A phenylalanine on a loop sits in the middle of the binding site on this target, a cupin from Geminocystaceae. Facing it is a minibinder of 74 residues.

Target sequence: MAKVQNLFDNLPFLVDGEDFSELLRCENVVIERIVSSDRPYHKIYNQDHHEWIILIEGETQLKIRDDFINLKAGDYLFIAAQTPHQVIKTSPNCIWLAIHIY

Starting binder: NRPMSPADEREVDRLGRLGQELVRQLRRAQVWAANNPSAAGPHGAATVRIREVRAMMAAAATELRRIRAKYEDQ

Here is the predicted structure of the unmutated complex.
Amino acid sequence: MAKVQNLFDNLPFLVDGEDFSELLRCENVVIERIVSSDRPYHKIYNQDHHEWIILIEGETQLKIRDDFINLKAGDYLFIAAQTPHQVIKTSPNCIWLAIHIY
Amino acid sequence: NRPMSPADEREVDRLGRLGQELVRQLRRAQVWAANNPSAAGPHGAATVRIREVRAMMAAAATELRRIRAKYEDQ
């Protein structure tokens, strides 16, 4: 019998940065929940793997290579391997789902 | 870093507990909006509540940052 889990369980209160929770690791796929404060770390990511992300709650602005992209809840995009990307702005307790494809 | 004053420690604890309660209130309002389309419009009661709770969360986070900054190294 499959066990039901909820993306909104155990949400943290974040003052700064981001909270990462691994939801699934299966073969070449990792799925994680990301909760972002309104003070993200502004780290530039440039992974050797593909990533699909969806914004579940909140509003954000990303920089992907040289492009600034605004997202609202429900928006999703694919970030191909070796594509620099960075969170520029985010609303408080912004919730993401990320799928990493190795 | 120097030790935090007892008054500031108490306020940090209070704001942390308040923040956790606000996270629960936000989730309840989001569930309300999801289950009640009339409350989920631009001026709906759940939409207004979500905005209000988010503002309180931002205020709590801002005050926590302010207190903690008093004790950070340069």

Every structure and every verdict on binding here is a computed prediction, untested by experiment.

At the start, the binder's first helix sets Gln20 and Val23 against that phenylalanine, Phe13, with Val23 also meeting target Leu11. Farther along, Arg27 rests on target Phe8 and Gln30 hydrogen bonds to target Glu57. The second helix covers target Phe13 and Val15, and its Arg65 forms salt bridges with target Asp16 and Asp38. Each trial makes one mutation in the best binder so far, the incumbent.

The first trial changes threonine 62 to arginine, at a position in the second helix with no lasting target contact. Does this compromise recognition of the target? No, predicted recognition is essentially unaffected, and the starting design remains the incumbent. Arg62 finds no steady partner either. Elsewhere, Gln20 slips off target Phe13 and Arg65 loses its salt bridge to target Asp16, apparently at little cost.

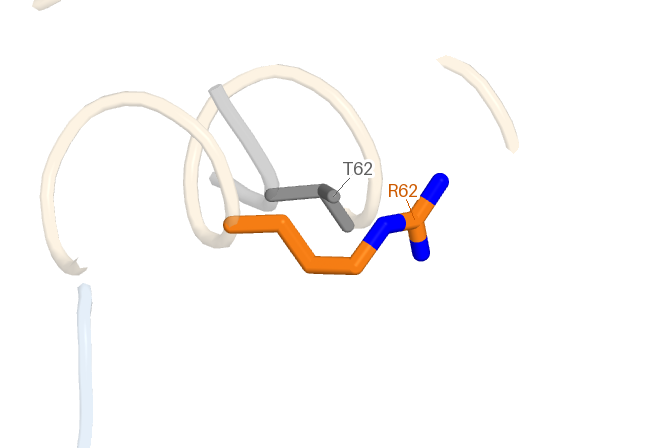
Threonine 62 to arginine, with the old side chain gray and the new one orange; target residues, blue in close-ups, are too distant to appear here. Here and below, any dashes link polar atoms that lie close in one sampled model; a bond that most other predictions lack is treated as absent in the text.

Binder Ala40 lies in a loop and likewise has no stable contact with the target. What happens to binding on changing alanine 40 to serine? It is predicted to stay put, so alanine remains. The added hydroxyl makes no lasting contact with the cupin.

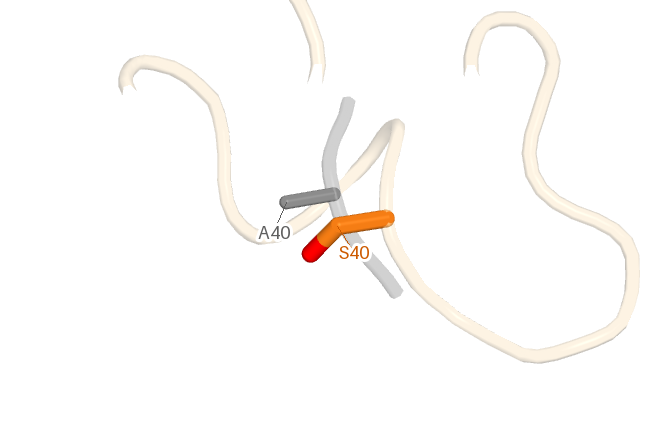
Alanine 40 to serine, with no target residue near enough to draw.

Gly19, in the first helix, just grazes target Phe13. Does mutating glycine 19 to histidine give a tighter or a looser binder than the incumbent? Far looser, by prediction. The variant cannot be placed reliably on the target. Glycine has only a hydrogen where other residues carry a side chain, so a ring here probably crowds the target's loop.

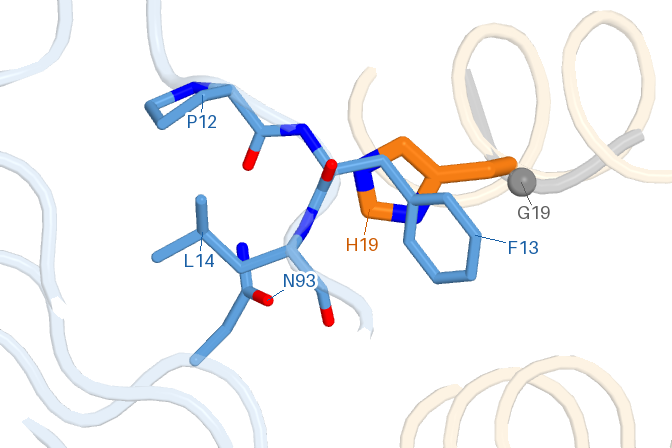
Glycine 19 to histidine, overlaid on the incumbent's pose, with target Pro12, Phe13, Leu14 and Asn93.

Next door, binder Gln20 lies against target Phe13. Does changing glutamine 20 to arginine strengthen or weaken the complex? Neither, in the model, and the mutation is not kept. Arg20 only brushes the ring, which suggests that close packing from this position contributes little.

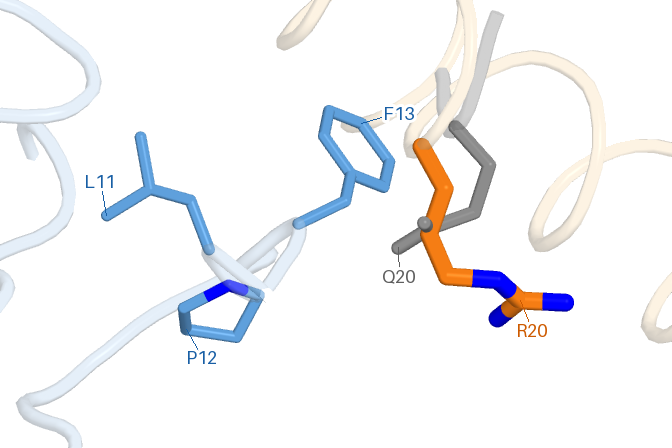
Glutamine 20 to arginine, with target Leu11, Pro12 and Phe13.

Two turns along the first helix, Arg27 leans on target Phe8. Does mutating arginine 27 to valine favour binding or disfavour it? The prediction disfavours it. No dependable binding arrangement emerges, perhaps because valine cannot reproduce the broad contact that a long arginine makes with an aromatic ring.

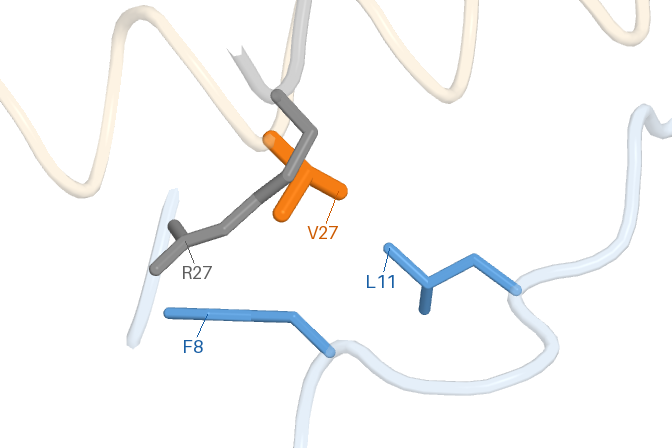
Arginine 27 to valine, beside target Phe8 and Leu11.

Changing arginine 27 to methionine offers target Phe8 a long, flexible, uncharged neighbour instead. Does this compromise recognition? Yes, predicted recognition is severely compromised. The binder's placement is again uncertain, so reach and a greasy surface seem insufficient to stand in for arginine.

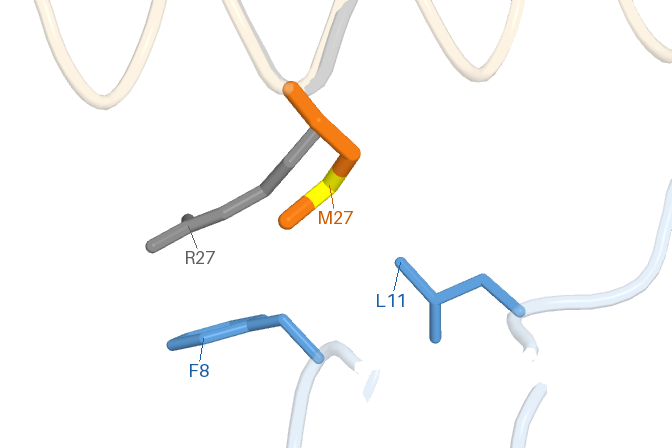
Arginine 27 to methionine, overlaid on the incumbent's pose, with target Phe8 and Leu11.

Mutating arginine 27 to lysine puts a different positive side chain beside target Phe8. What happens to binding? It is expected to fall sharply. The model settles on no convincing complex, so charge alone does not appear to be the requirement. Lysine ends in a small amine, whereas arginine ends in a flat guanidinium group that can lie against a ring.

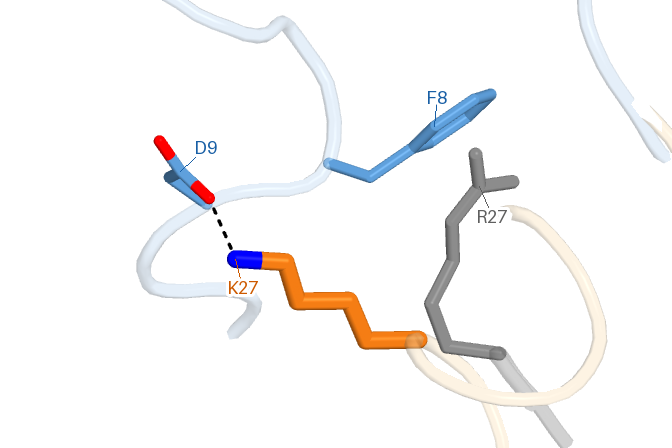
Arginine 27 to lysine, near target Phe8 and Asp9.

Back where the first helix skims target Phe13, the next trial changes glycine 19 to isoleucine. Is this variant tighter or looser than the incumbent? Much looser, according to the computation. Its position on the target is unresolved. A hydrophobic side chain might ordinarily suit phenylalanine, but as with histidine, there is probably no room for it.

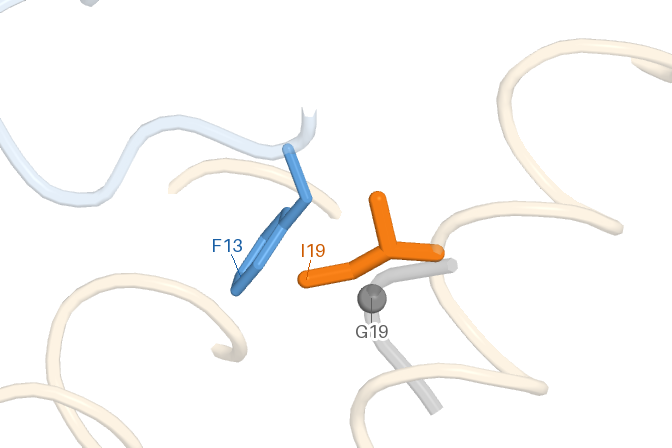
Glycine 19 to isoleucine, next to target Phe13.

Mutating arginine 27 to isoleucine replaces the partner of target Phe8 with a branched hydrocarbon. Does that strengthen or weaken the complex? It weakens the predicted complex and leaves no trustworthy binding geometry. Valine, methionine, lysine and isoleucine all lack the guanidinium, which may be their shared shortcoming. The contacts do not explain why the branched pair lose less.

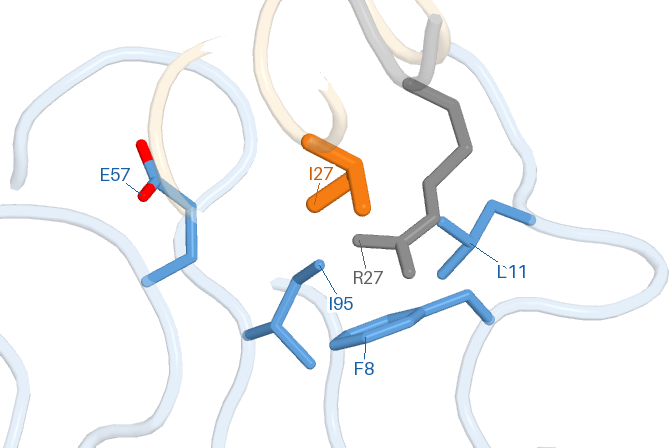
Arginine 27 to isoleucine, with target Phe8, Leu11, Glu57 and Ile95.

Changing glycine 19 to alanine adds just a methyl group where the binder passes target Phe13. Does this favour binding or disfavour it? It disfavours modelled binding, though less than histidine or isoleucine does. Once more the binder has no well-defined placement. Alanine usually suits a helix better than glycine, so the likely explanation is that even a methyl obstructs the close approach.

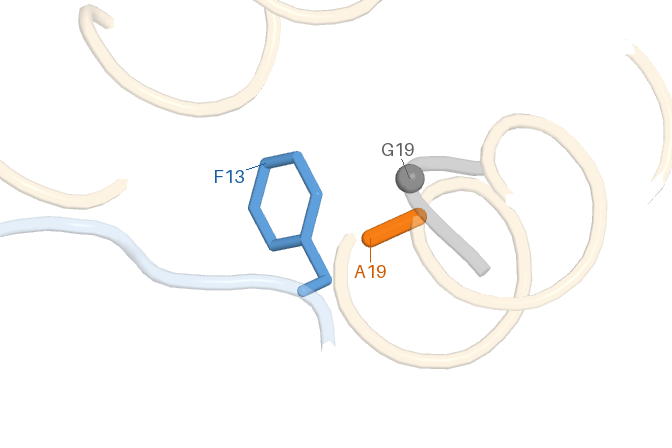
Glycine 19 to alanine, next to target Phe13.

On the second helix, binder Met57 nestles against target Phe13 and Asn93. Does mutating methionine 57 to glutamine compromise recognition? Yes, the predicted loss is large, and the starting design is still the incumbent. The variant yields no reliable complex to inspect. Glutamine is similar in length, but its polar amide is presumably a poor substitute for methionine's nonpolar tip against the ring.

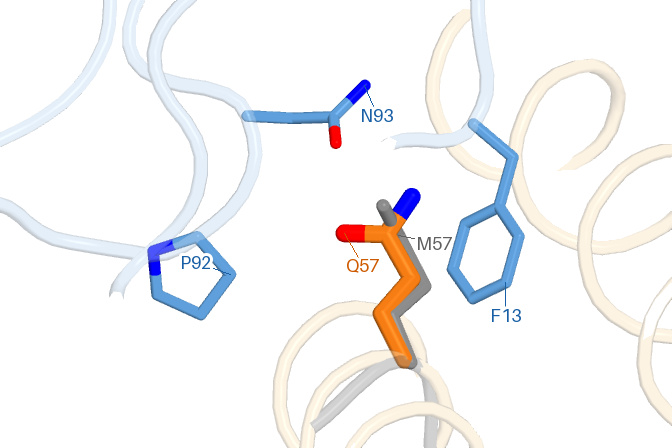
Methionine 57 to glutamine, overlaid on the incumbent's pose, with target Phe13, Pro92 and Asn93.

A turn earlier in that helix, Arg54 makes glancing contact with target Gly58. What happens to binding on changing arginine 54 to alanine? It is predicted to go up, and this variant becomes the incumbent. Ala54 lightly touches target Pro92, while binder Arg65 loses its salt bridge to target Asp16. These contacts hardly explain the gain; possibly a small, helix-friendly residue fits this edge more easily than a long, charged one.

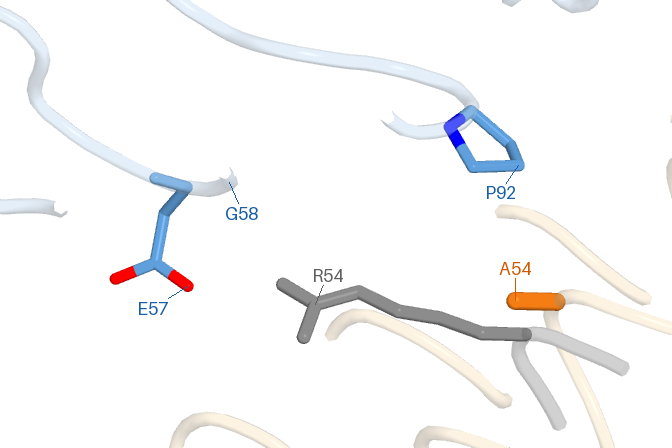
Arginine 54 to alanine, with target Glu57, Gly58 and Pro92.

With Ala54 carried forward, the next trial changes leucine 26 to glutamate, where the first helix just reaches target Asn93. Is the result a tighter or a looser binder? Looser, the model says, so leucine stays. Glu26 lands near target Glu57, and repulsion between the two negative charges is the probable cause.

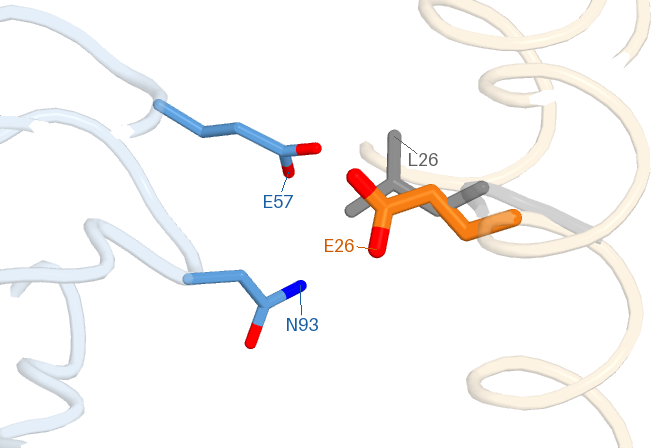
Leucine 26 to glutamate, with target Glu57 and Asn93.

In the incumbent, Ala61 of the second helix has only faint contact with target Phe13, Leu14 and Val15. Does mutating alanine 61 to arginine strengthen or weaken the complex? It strengthens the computed complex, and Arg61 joins Ala54 in a new incumbent. The arginine lies against target Phe13 and Val15, and binder Arg65 regains its salt bridge to target Asp16. Some packing is lost: binder Gln30 with target Glu57, binder Met57 with target Asn93, and binder Leu64 with target Phe13. Arginine's long stem may cover the hydrophobic loop well enough to outweigh those losses.

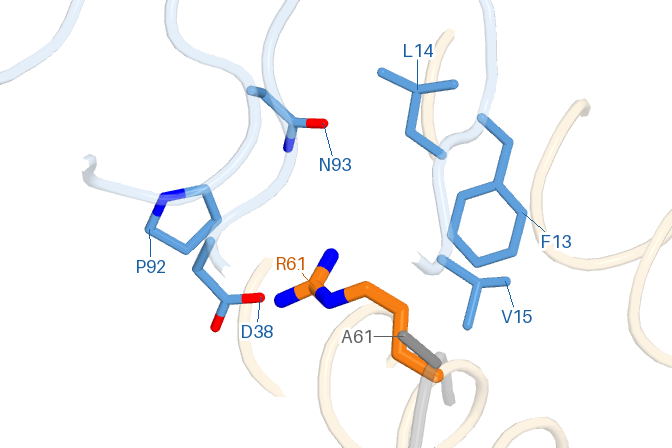
Alanine 61 to arginine, with target Phe13, Leu14, Val15, Asp38, Pro92 and Asn93.

Toward the end of the second helix, Arg68 rests against target Val15 and forms a salt bridge with target Asp16. Does changing arginine 68 to tyrosine favour binding or disfavour it? Neither, it seems from the prediction, and the incumbent stands. Tyr68 gives up the salt bridge and scarcely reaches Val15. Those contacts may be dispensable because binder Arg65 engages the same two residues.

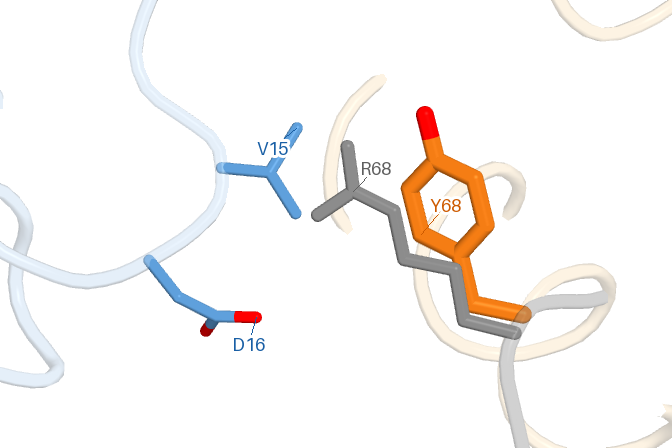
Arginine 68 to tyrosine, beside target Val15 and Asp16.

Leu64, also in the second helix, now presses on target Val15. Does mutating leucine 64 to isoleucine compromise recognition? No, predicted recognition improves, and the mutation is kept. Ile64 meets the same valine, while binder Arg68 ceases to lie against it. Branching closer to the backbone may give a better fit, though the contacts alone do not show why.

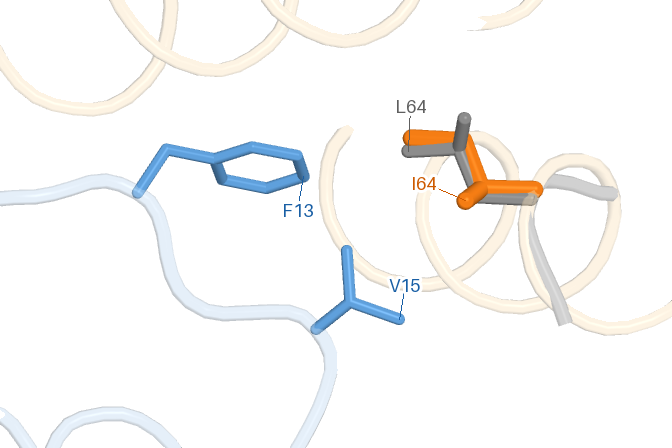
Leucine 64 to isoleucine, with target Phe13 and Val15.

The best design of the series combines arginine 54 to alanine, alanine 61 to arginine and leucine 64 to isoleucine. It ranks far above the start, and its interface is predicted with confidence.

Final binder: NRPMSPADEREVDRLGRLGQELVRQLRRAQVWAANNPSAAGPHGAATVRIREVAAMMAAARTEIRRIRAKYEDQ

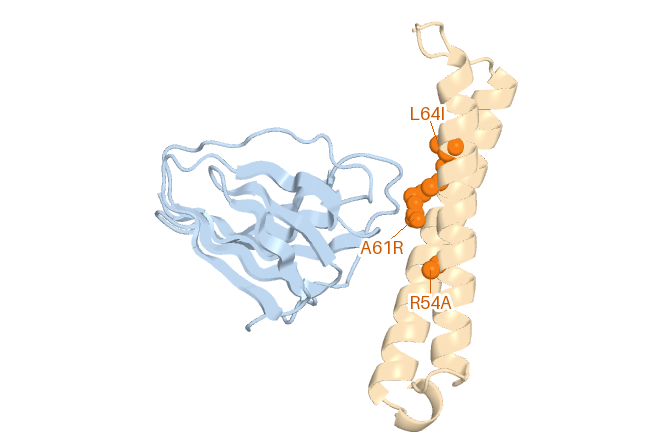
The whole final complex, with the target pale blue, the binder pale orange and the side chains that differ from the start as orange spheres.

Against this cupin, the predictions favour a binder that covers the hydrophobic loop residues Leu11, Phe13 and Val15. In the best design, binder Val23 meets Leu11 and Phe13, the nonpolar Met57 meets Phe13, the long Arg61 spans Phe13 and Val15, and the branched Ile64 sits on Val15. Beside target Phe8, arginine at binder position 27 is preferred to every replacement tried.

Polar contacts surround this patch. Binder Gln20 hydrogen bonds to the backbone of target Leu11 and Phe13, and binder Gln30 to target Glu57. Binder Arg65 hydrogen bonds to the backbone of target Val15 and pairs with target Asp16 and Asp38, despite the like charge of target Arg39 nearby. Binder positions 23, 30 and 65 are never varied, so their value is inferred from contacts alone.

The predictions also favour leaving space, with glycine at binder position 19 and alanine rather than arginine at 54. They argue against adding a side chain at 19, placing a negative charge at 26, or trading the methionine at 57 for a polar amide.